User: The target is a putative acetyltransferase from Deltaproteobacteria bacterium ADurb.BinA179.

Target sequence: MGISYRPGRREDSPQLAELIEISSGGVVEYLYRNAVPGDSPVQILTRSLERDRYPLTYRNAIVAEHCGEIAGMVLSFPSRFHGMITGMNAVLPHERIEHMRSFYEARVEGSWYIDSLGVYELFRRKRIATGLIERAAGRAREEGYRIMSLIVFADNIPALNLYRSLGFQVQRRVELGENELIPHTGGCLLLRLDLLSGTLGRLGGCTGSC

Starting minibinder: MERVRESLPDGTERLPIAERREGDRWLRIYLMWKEVRDERGRKVFNVRIKDSAGRLFFKTSGVTERELDILLESFAN

Predicted starting complex, target first:
């Protein structure tokens, strides 16, 4: 069964928002809960993605497809824009932005940052997530970056194992206060990958869609 | 002994270069006055986003000219 990869499209935005929420470990729900009366966090995020509100835009996504259906996505961009959502979306309450400040200020300077990596449960396989990370690395190289970075919850052992198997290394811990909507303990880890070491191989060619 | 205020070069902002209405207030993008170059000699910008009350929402550095164009275009959306 073939997986194909393509750039994100504006019409993908509802599913991109859904996958971002699924992969956020409660962060999307915490930030956007009741931020706009009558709108869900996914609806608010969909509008940002559709409106090309950098860096949370469909243009920064790579989509994995299986038989014409979206299986997963990666959203990535220069790390200097990590946390810009706090300035691009004035609906977010200040206290929530302050709660997340250490998370949004945690960066590896000069890196290509993976903001979100999500795969629908029906398509959960290491190859899809790995393929998405490889395509983000390809994009990072095209943009002249030599380092990738990401943040992962310290208690998300499966994700941490995947990233370590690809050569990511822990740069430091990032403190994040607990709350009911973010049910993770131990805070976050800022990870770094040196693309010049070559541990991520060539982008795998997909010879068919199905 | 007199000390020069440290905020003038780095704390001085240009007039806002973009703004967007958000309910009863404005969000504004500012470039810092000091001209900066990266390790490759490229002109880069230090950027801040504030509301109409002056509350700082975001700051970053090293924004290239191409990236600034993308940001300004997207801010109008």
């Amino acid at each position: 069964m073939g997986i194909s990869y393509r750039p994100g499209r504006r019409e993908d935005s509802p599913q991109l928002a859904e996958l971002i929420e699924i992969s956020s470990g409660g962060v999307v729900e915490y930030l956007y809960r009741n931020a706009v009366p009558g709108d869900s966090p996914v609806q608010i995020l969909t509008r940002s993605l559709e409106r090309d509100r950098y860096p949370l835009t469909y243009r920064n996504a790579i989509v994995a497809e299986h038989c014409g259906e979206i299986a997963g996505m990666v959203l990535s961009f220069p790390s200097r824009f990590h946390g810009m959502i706090t300035g691009m979306n004035a609906v977010l309450p200040h206290e929530r932005i302050e709660h997340m400040r250490s998370f949004y200020e945690a960066r590896v300077e000069g890196s290509w940052y993976i903001d979100s990596l999500g795969v629908y449960e029906l398509f959960r396989r290491k190859r899809i997530a790995t393929g998405l990370i490889e395509r983000a690395a390809g994009r990072a190289r095209e943009e002249g970056y030599r380092i990738m970075s990401l943040i992962v919850f310290a208690d998300n052992i499966p994700a941490l194992n995947l990233y370590r198997s690809l050569g990511f290394q822990v740069q430091r811990r990032v403190e994040l206060g607990e709350n009911e909507l973010i049910p993770h303990t131990g805070g976050c880890l800022l990870l770094r990958l040196d693309l010049l070491s070559g541990t991520l191989g060539r982008l795998g060619g997909c010879t068919g869609s199905c | 002994m007199e000390r020069v205020r440290e905020s003038l070069p780095d704390g001085t902002e240009r007039l806002p270069i973009a703004e967007r209405r958000e309910g009863d207030r404005w969000l504004r993008i500012y470039l810092m006055w000091k001209e900066v170059r990266d390790e490759r000699g490229r002109k880069v910008f230090n950027v801040r986003i504030k509301d109409s009350a002056g509350r700082l929402f975001f700051k970053t550095s090293g924004v290239t000219e191409r990236e600034l164009d993308i940001l300004l275009e997207s801010f109008a959306n």

All structures and binding effects here are computed predictions, not measurements.

Binder F58, on strand 5, rests against target F81, G83 and M84. What is the expected outcome of F58->Y relative to the start?

Reply: Binding is likely impaired. Y58 hydrogen bonds to the target's R80 backbone and keeps G83 and M84, but both it and binder V63 lose target F81. Accommodating the hydroxyl may disturb this nonpolar cluster.

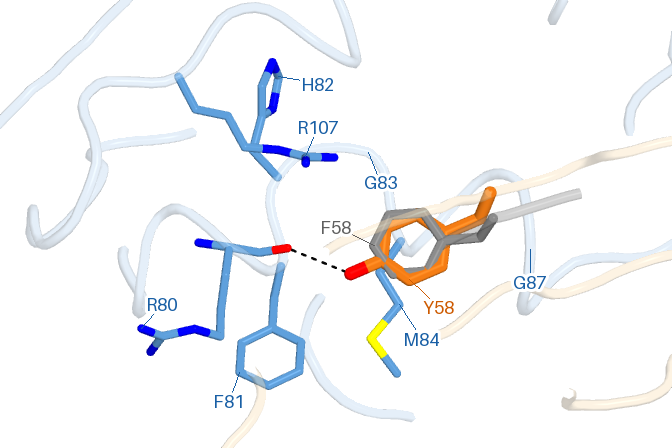
F58->Y near target R80, F81, G83 and M84, with the old side chain gray, the new one orange and target residues blue. Dashes in these pictures mark polar contacts in a single prediction; the text follows the consensus of the predictions, so the two can differ.

User: True or false: F58->W, at the same nonpolar patch, strengthens binding.

Reply: False; predicted binding gets weaker. W58 keeps target F81, G83 and M84 and adds H82, while binder N77 loses a hydrogen bond to target R53. The contacts do not clearly explain the decline.

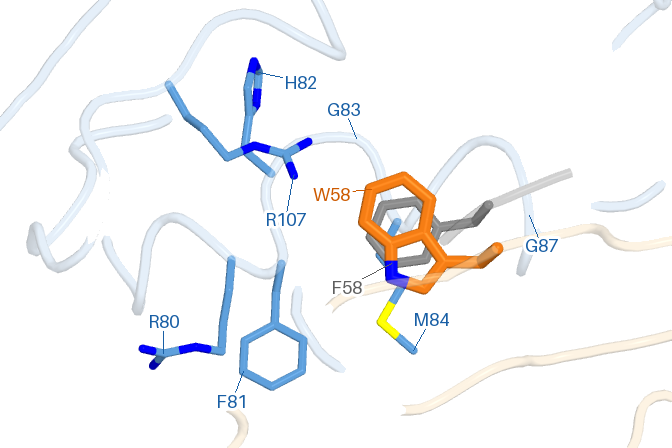
F58->W beside target F81, H82, G83 and M84.

User: Tighter or looser binding after F58->R puts a charge where the ring meets that patch?

Reply: Far looser, as modelled. The binder shifts, and R58 loses target F81, hydrogen bonds to the H82 backbone and approaches R107. Lost packing and repulsion between the arginines probably both contribute.

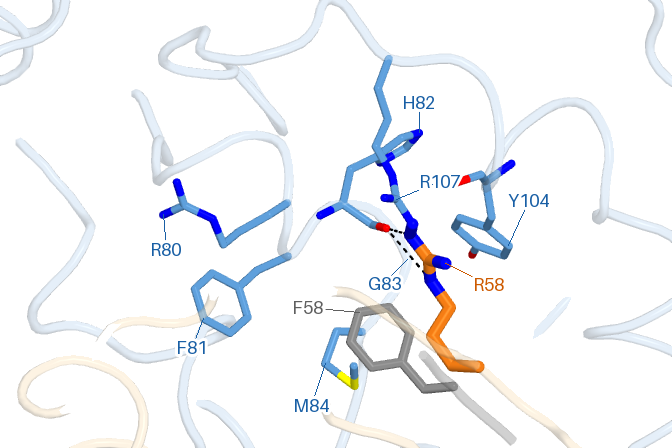
F58->R with target F81, H82, M84 and R107.

User: Binder F57, also on strand 5, touches target G87. Does the F57->Y mutant outperform the start?

Reply: Yes, it is predicted to bind better, and it becomes the best design so far. Y57 lies against target T86, G87, V91, L92 and I97. Its backbone hydrogen bonds to T86, and its side chain to the L92 backbone. The hydroxyl plausibly anchors the ring where it can pack more broadly. Y57 is carried forward.

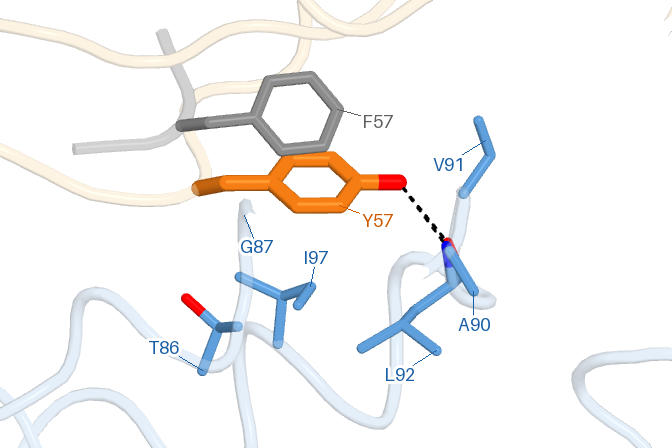
F57->Y among target T86, G87, V91, L92 and I97.

User: Binder S74, on helix 1, touches target R53 and Y54 and hydrogen bonds to the Y54 backbone. How should S74->R compare with the best design so far?

Reply: It likely binds less well. R74 still touches target Y54 but loses the hydrogen bond and sits near target R59. A small polar group seems to suit this arginine-rich area better than another positive charge.

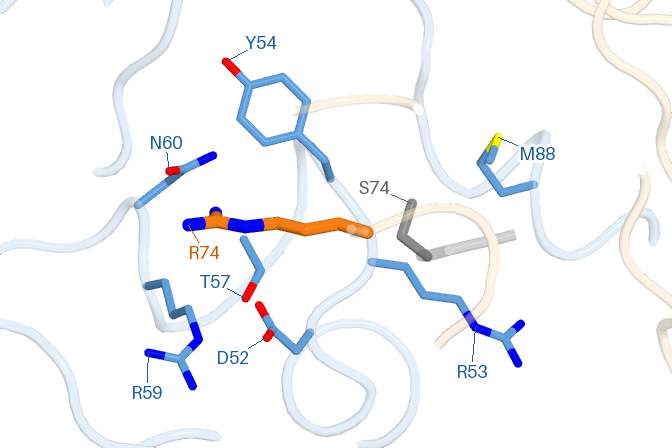
S74->R near target R53, Y54 and R59.

User: In the best design so far, T60 on strand 5 hydrogen bonds to target R107 and the R80 backbone. True or false: T60->S strengthens binding.

Reply: False; computed binding gets much weaker. S60 hydrogen bonds to target R80 but loses R107, and the binder moves. Threonine's methyl group may hold the hydroxyl in an orientation that serves both partners.

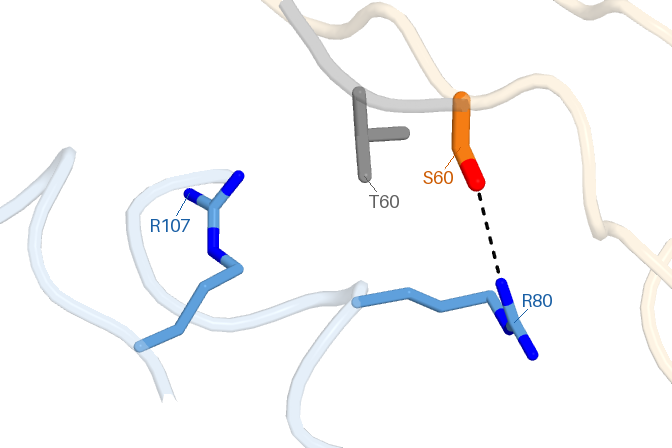
T60->S with target R80 and R107.

User: Binder F58 still lies against target F81, G83 and M84. Tighter or looser after F58->V?

Reply: Much looser, by prediction. Of those target residues, V58 reaches only M84. Valine is nonpolar and suits a strand, but it appears too short to cover the patch.

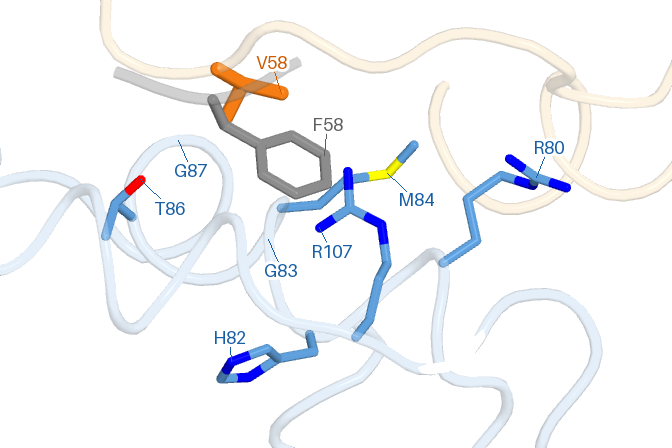
F58->V near target G83 and M84.

User: Binder V63, in a loop, touches target F81. Does V63->Y outperform the best design so far?

Reply: No, it is expected to underperform. Y63 contacts target R80, F81 and M84 and hydrogen bonds to the R80 backbone, yet binder R20 loses its bond to the target's M88 backbone and binder L27 leaves target G87. Fitting the large ring may cost contacts elsewhere.

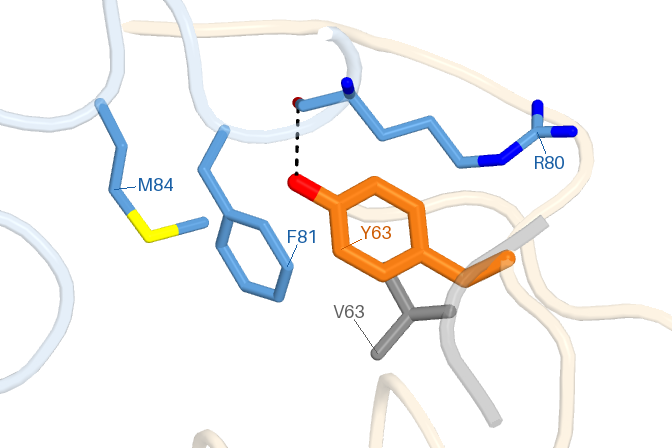
V63->Y beside target R80, F81 and M84.

User: What is expected of F58->R now that Y57 is present? It again removes the ring from target F81, G83 and M84.

Reply: Binding is likely to be greatly impaired. The mutant cannot be placed reliably on the target, so its contacts are unknown. The result is consistent with the patch disfavoring charge.

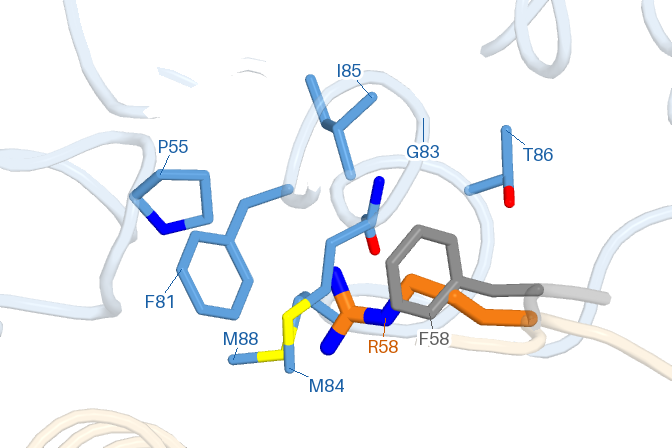
F58->R, laid onto the earlier design's pose, near target F81, G83 and M84.

User: True or false: F58->S, trading the ring on that patch for a small polar group, strengthens binding.

Reply: False; modelled binding is far weaker. S58 retains only target M84, binder V63 loses target F81, and binder T60 loses its bond to target R107. The ring may support its neighbors as well as supplying its own packing.

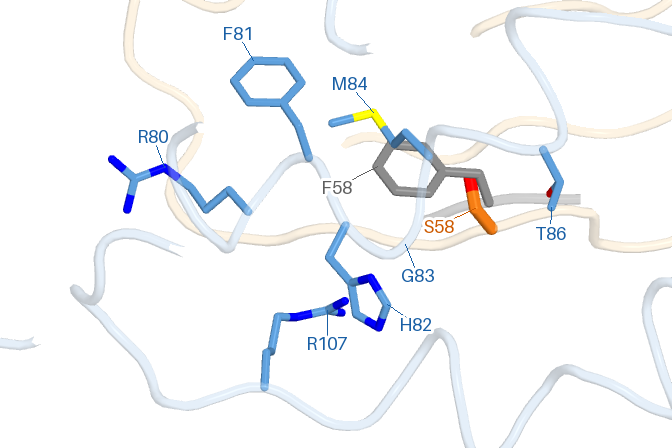
F58->S with target F81, M84 and R107.

User: Tighter or looser after V63->E, replacing the binder valine that meets target F81?

Reply: Far looser, according to the prediction, and no dependable binding arrangement emerges. Although target R80 is nearby, a carboxylate may be poorly tolerated against the F81 ring.

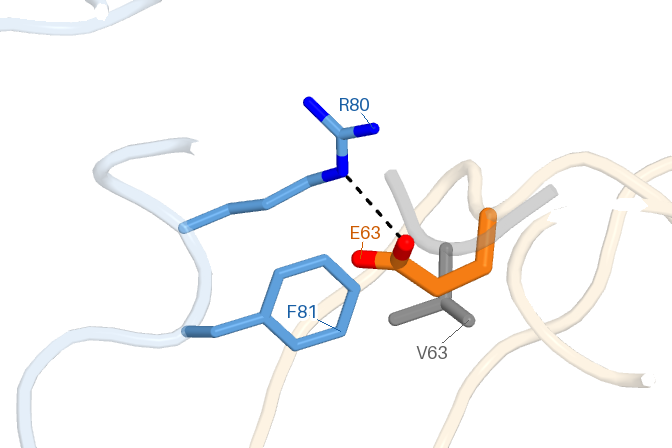
V63->E near target R80 and F81.

User: F58->H keeps a ring at the position facing target F81, G83 and M84. Does this mutant outperform the best design so far?

Reply: No, its predicted binding falls far short. H58 touches target G83 and M84 and hydrogen bonds to their backbones, but loses F81. Those bonds apparently cannot compensate for a smaller, more polar ring.

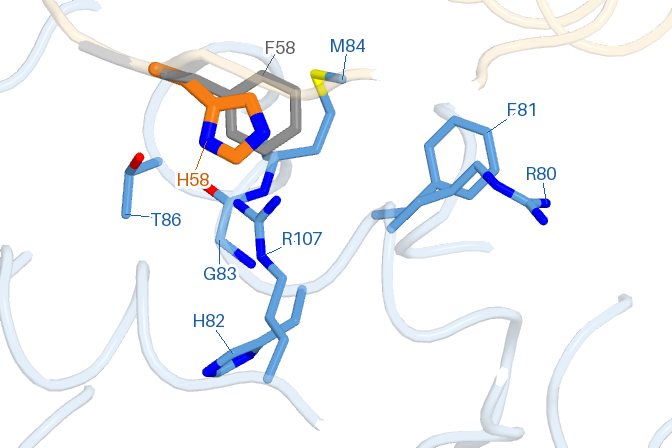
F58->H beside target F81, G83 and M84.

User: What is the expected effect of T60->F, which removes the hydroxyl bonded to target R80 and R107?

Reply: Binding is likely much worse. F60 settles against target R80, F81 and M84 without either hydrogen bond. The binder shifts, and its R20 loses the bond to target M88. Added bulk seems a poor substitute for well-placed polar contacts.

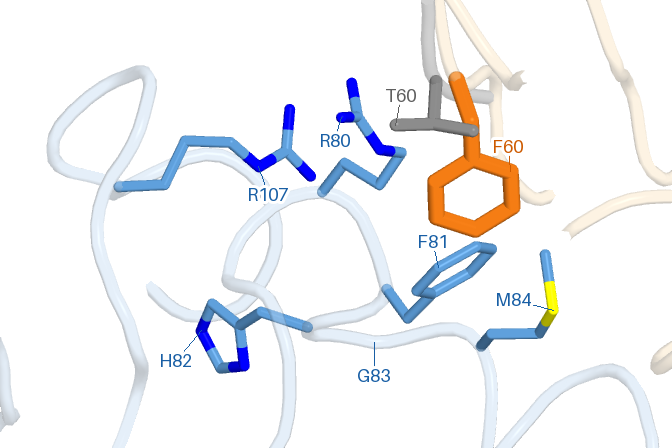
T60->F among target R80, F81, M84 and R107.

User: Binder E67, on helix 1, touches target R80 and F81 and forms a salt bridge with R80. True or false: E67->P strengthens binding.

Reply: False; binding is predicted to weaken. P67 keeps only target F81, and the binder changes position. Losing the salt bridge is a likely cause, and proline may also distort the helix.

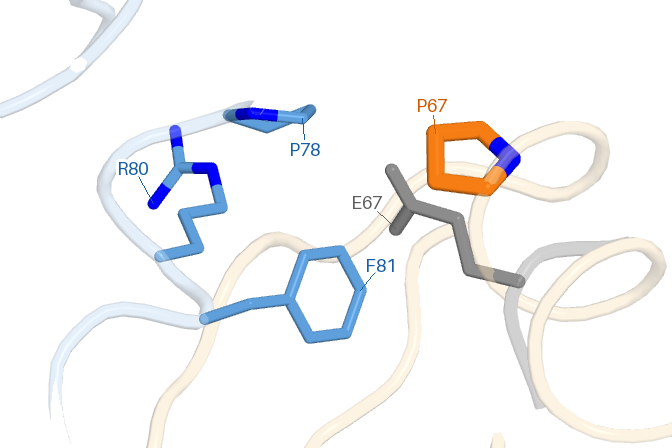
E67->P near target P78, R80 and F81.

User: Tighter or looser after T60->E, in place of the threonine that hydrogen bonds to target R80 and R107?

Reply: Much looser, as computed. E60 forms a salt bridge with target R107 and touches R80, but loses the R80 backbone bond. Serine and phenylalanine lose that bond too, suggesting that threonine's geometry matters more than charge pairing.

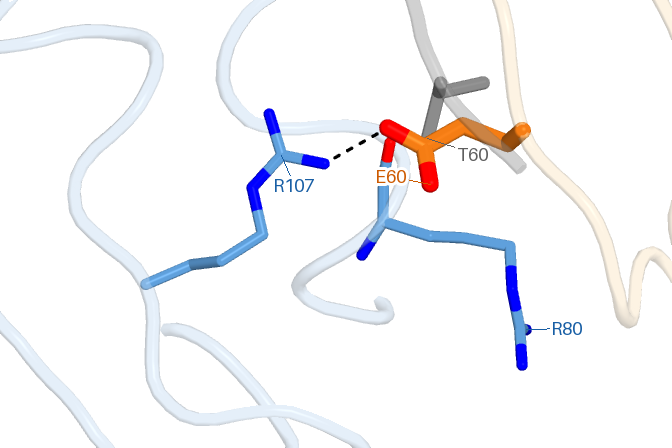
T60->E with target R80 and R107.

User: Binder S61, in a loop, only grazes target R80. Does S61->Y outperform the best design so far?

Reply: No, it underperforms in predicted binding. Y61 also makes little contact with target R80, and binder N77 stops packing against target R51. These small changes offer no clear explanation.

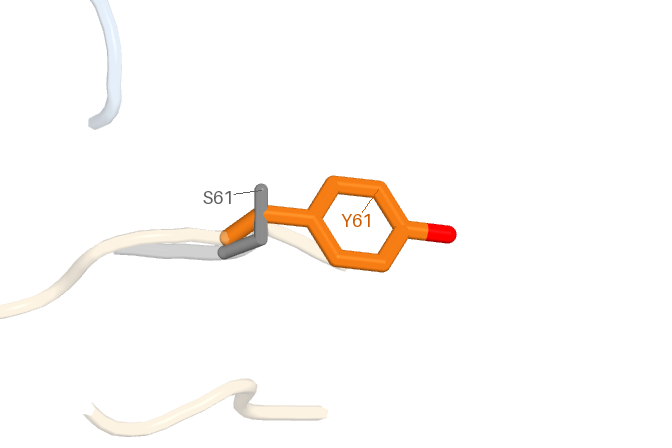
S61->Y, with no target residue close enough to be drawn.

User: Binder I29, on strand 3, has no consistent contact with the target. What is the expected outcome of I29->H?

Reply: Binding is likely improved, making this the best design so far. H29 hydrogen bonds to the target's G87 backbone and rests on A90, probably turning an idle position into an anchor. Binder R20 also trades its bond to target M88 for contact with A90 and leaves the like-charged R53, although binder R3 now approaches that arginine. Binder R66 regains a salt bridge with target E143 that is absent after F57->Y alone.

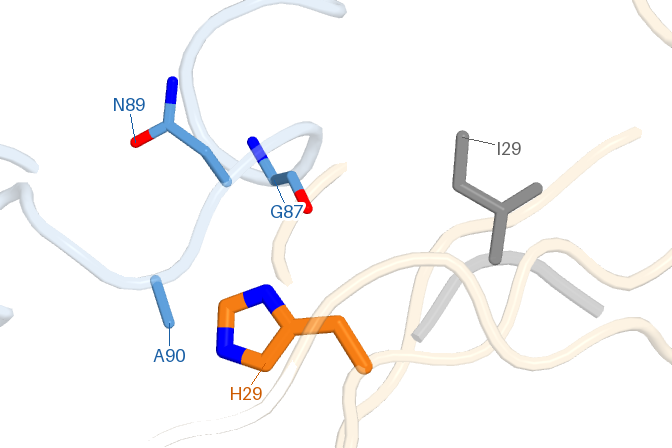
I29->H, with the old binder laid onto the new pose, near target G87, N89 and A90.

User: Which design is best overall?

Reply: The one carrying F57->Y + I29->H. It is predicted to bind far better than the start, with a confidently modelled interface.

Its sequence: MERVRESLPDGTERLPIAERREGDRWLRHYLMWKEVRDERGRKVFNVRIKDSAGRLYFKTSGVTERELDILLESFAN

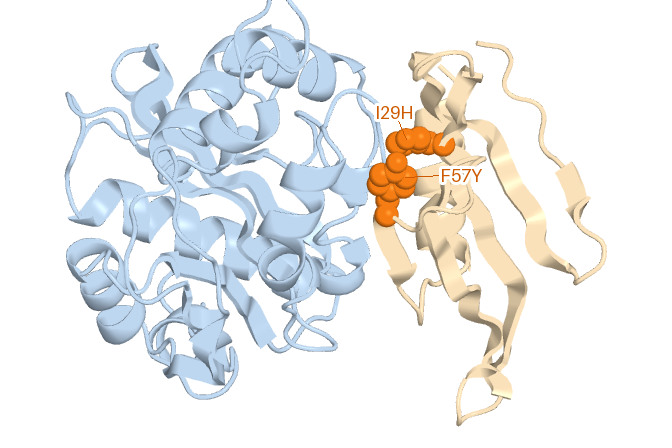
The whole final complex, with the target pale blue, the binder pale orange and the side chains from F57->Y + I29->H as orange spheres.

User: What does this target want from a binder?

Reply: The predictions favor a closely fitted nonpolar core over target F81, G83 and M84. Binder position 58 does best with phenylalanine: larger aromatics do worse, and smaller or charged side chains far worse. Binder position 63 favors compact valine over tyrosine and especially glutamate.

Around that core, they favor hydrogen bonds to the target's backbone, from binder T60 to R80, S74 to Y54 and H29 to G87. Both retained replacements put a ring capable of hydrogen bonding beside the target stretch from T86 to L92. Binder Y57 keeps target T86, G87 and I97 in the final design, though its L92 bond is no longer seen. Binder E67 and R66 add salt bridges to target R80 and E143, respectively.

The predictions argue against arginine near target R107 or R59, proline at binder position 67, tyrosine at 61, and even a conservative replacement of T60. Extra local contacts are not enough when they come at the expense of the existing fit.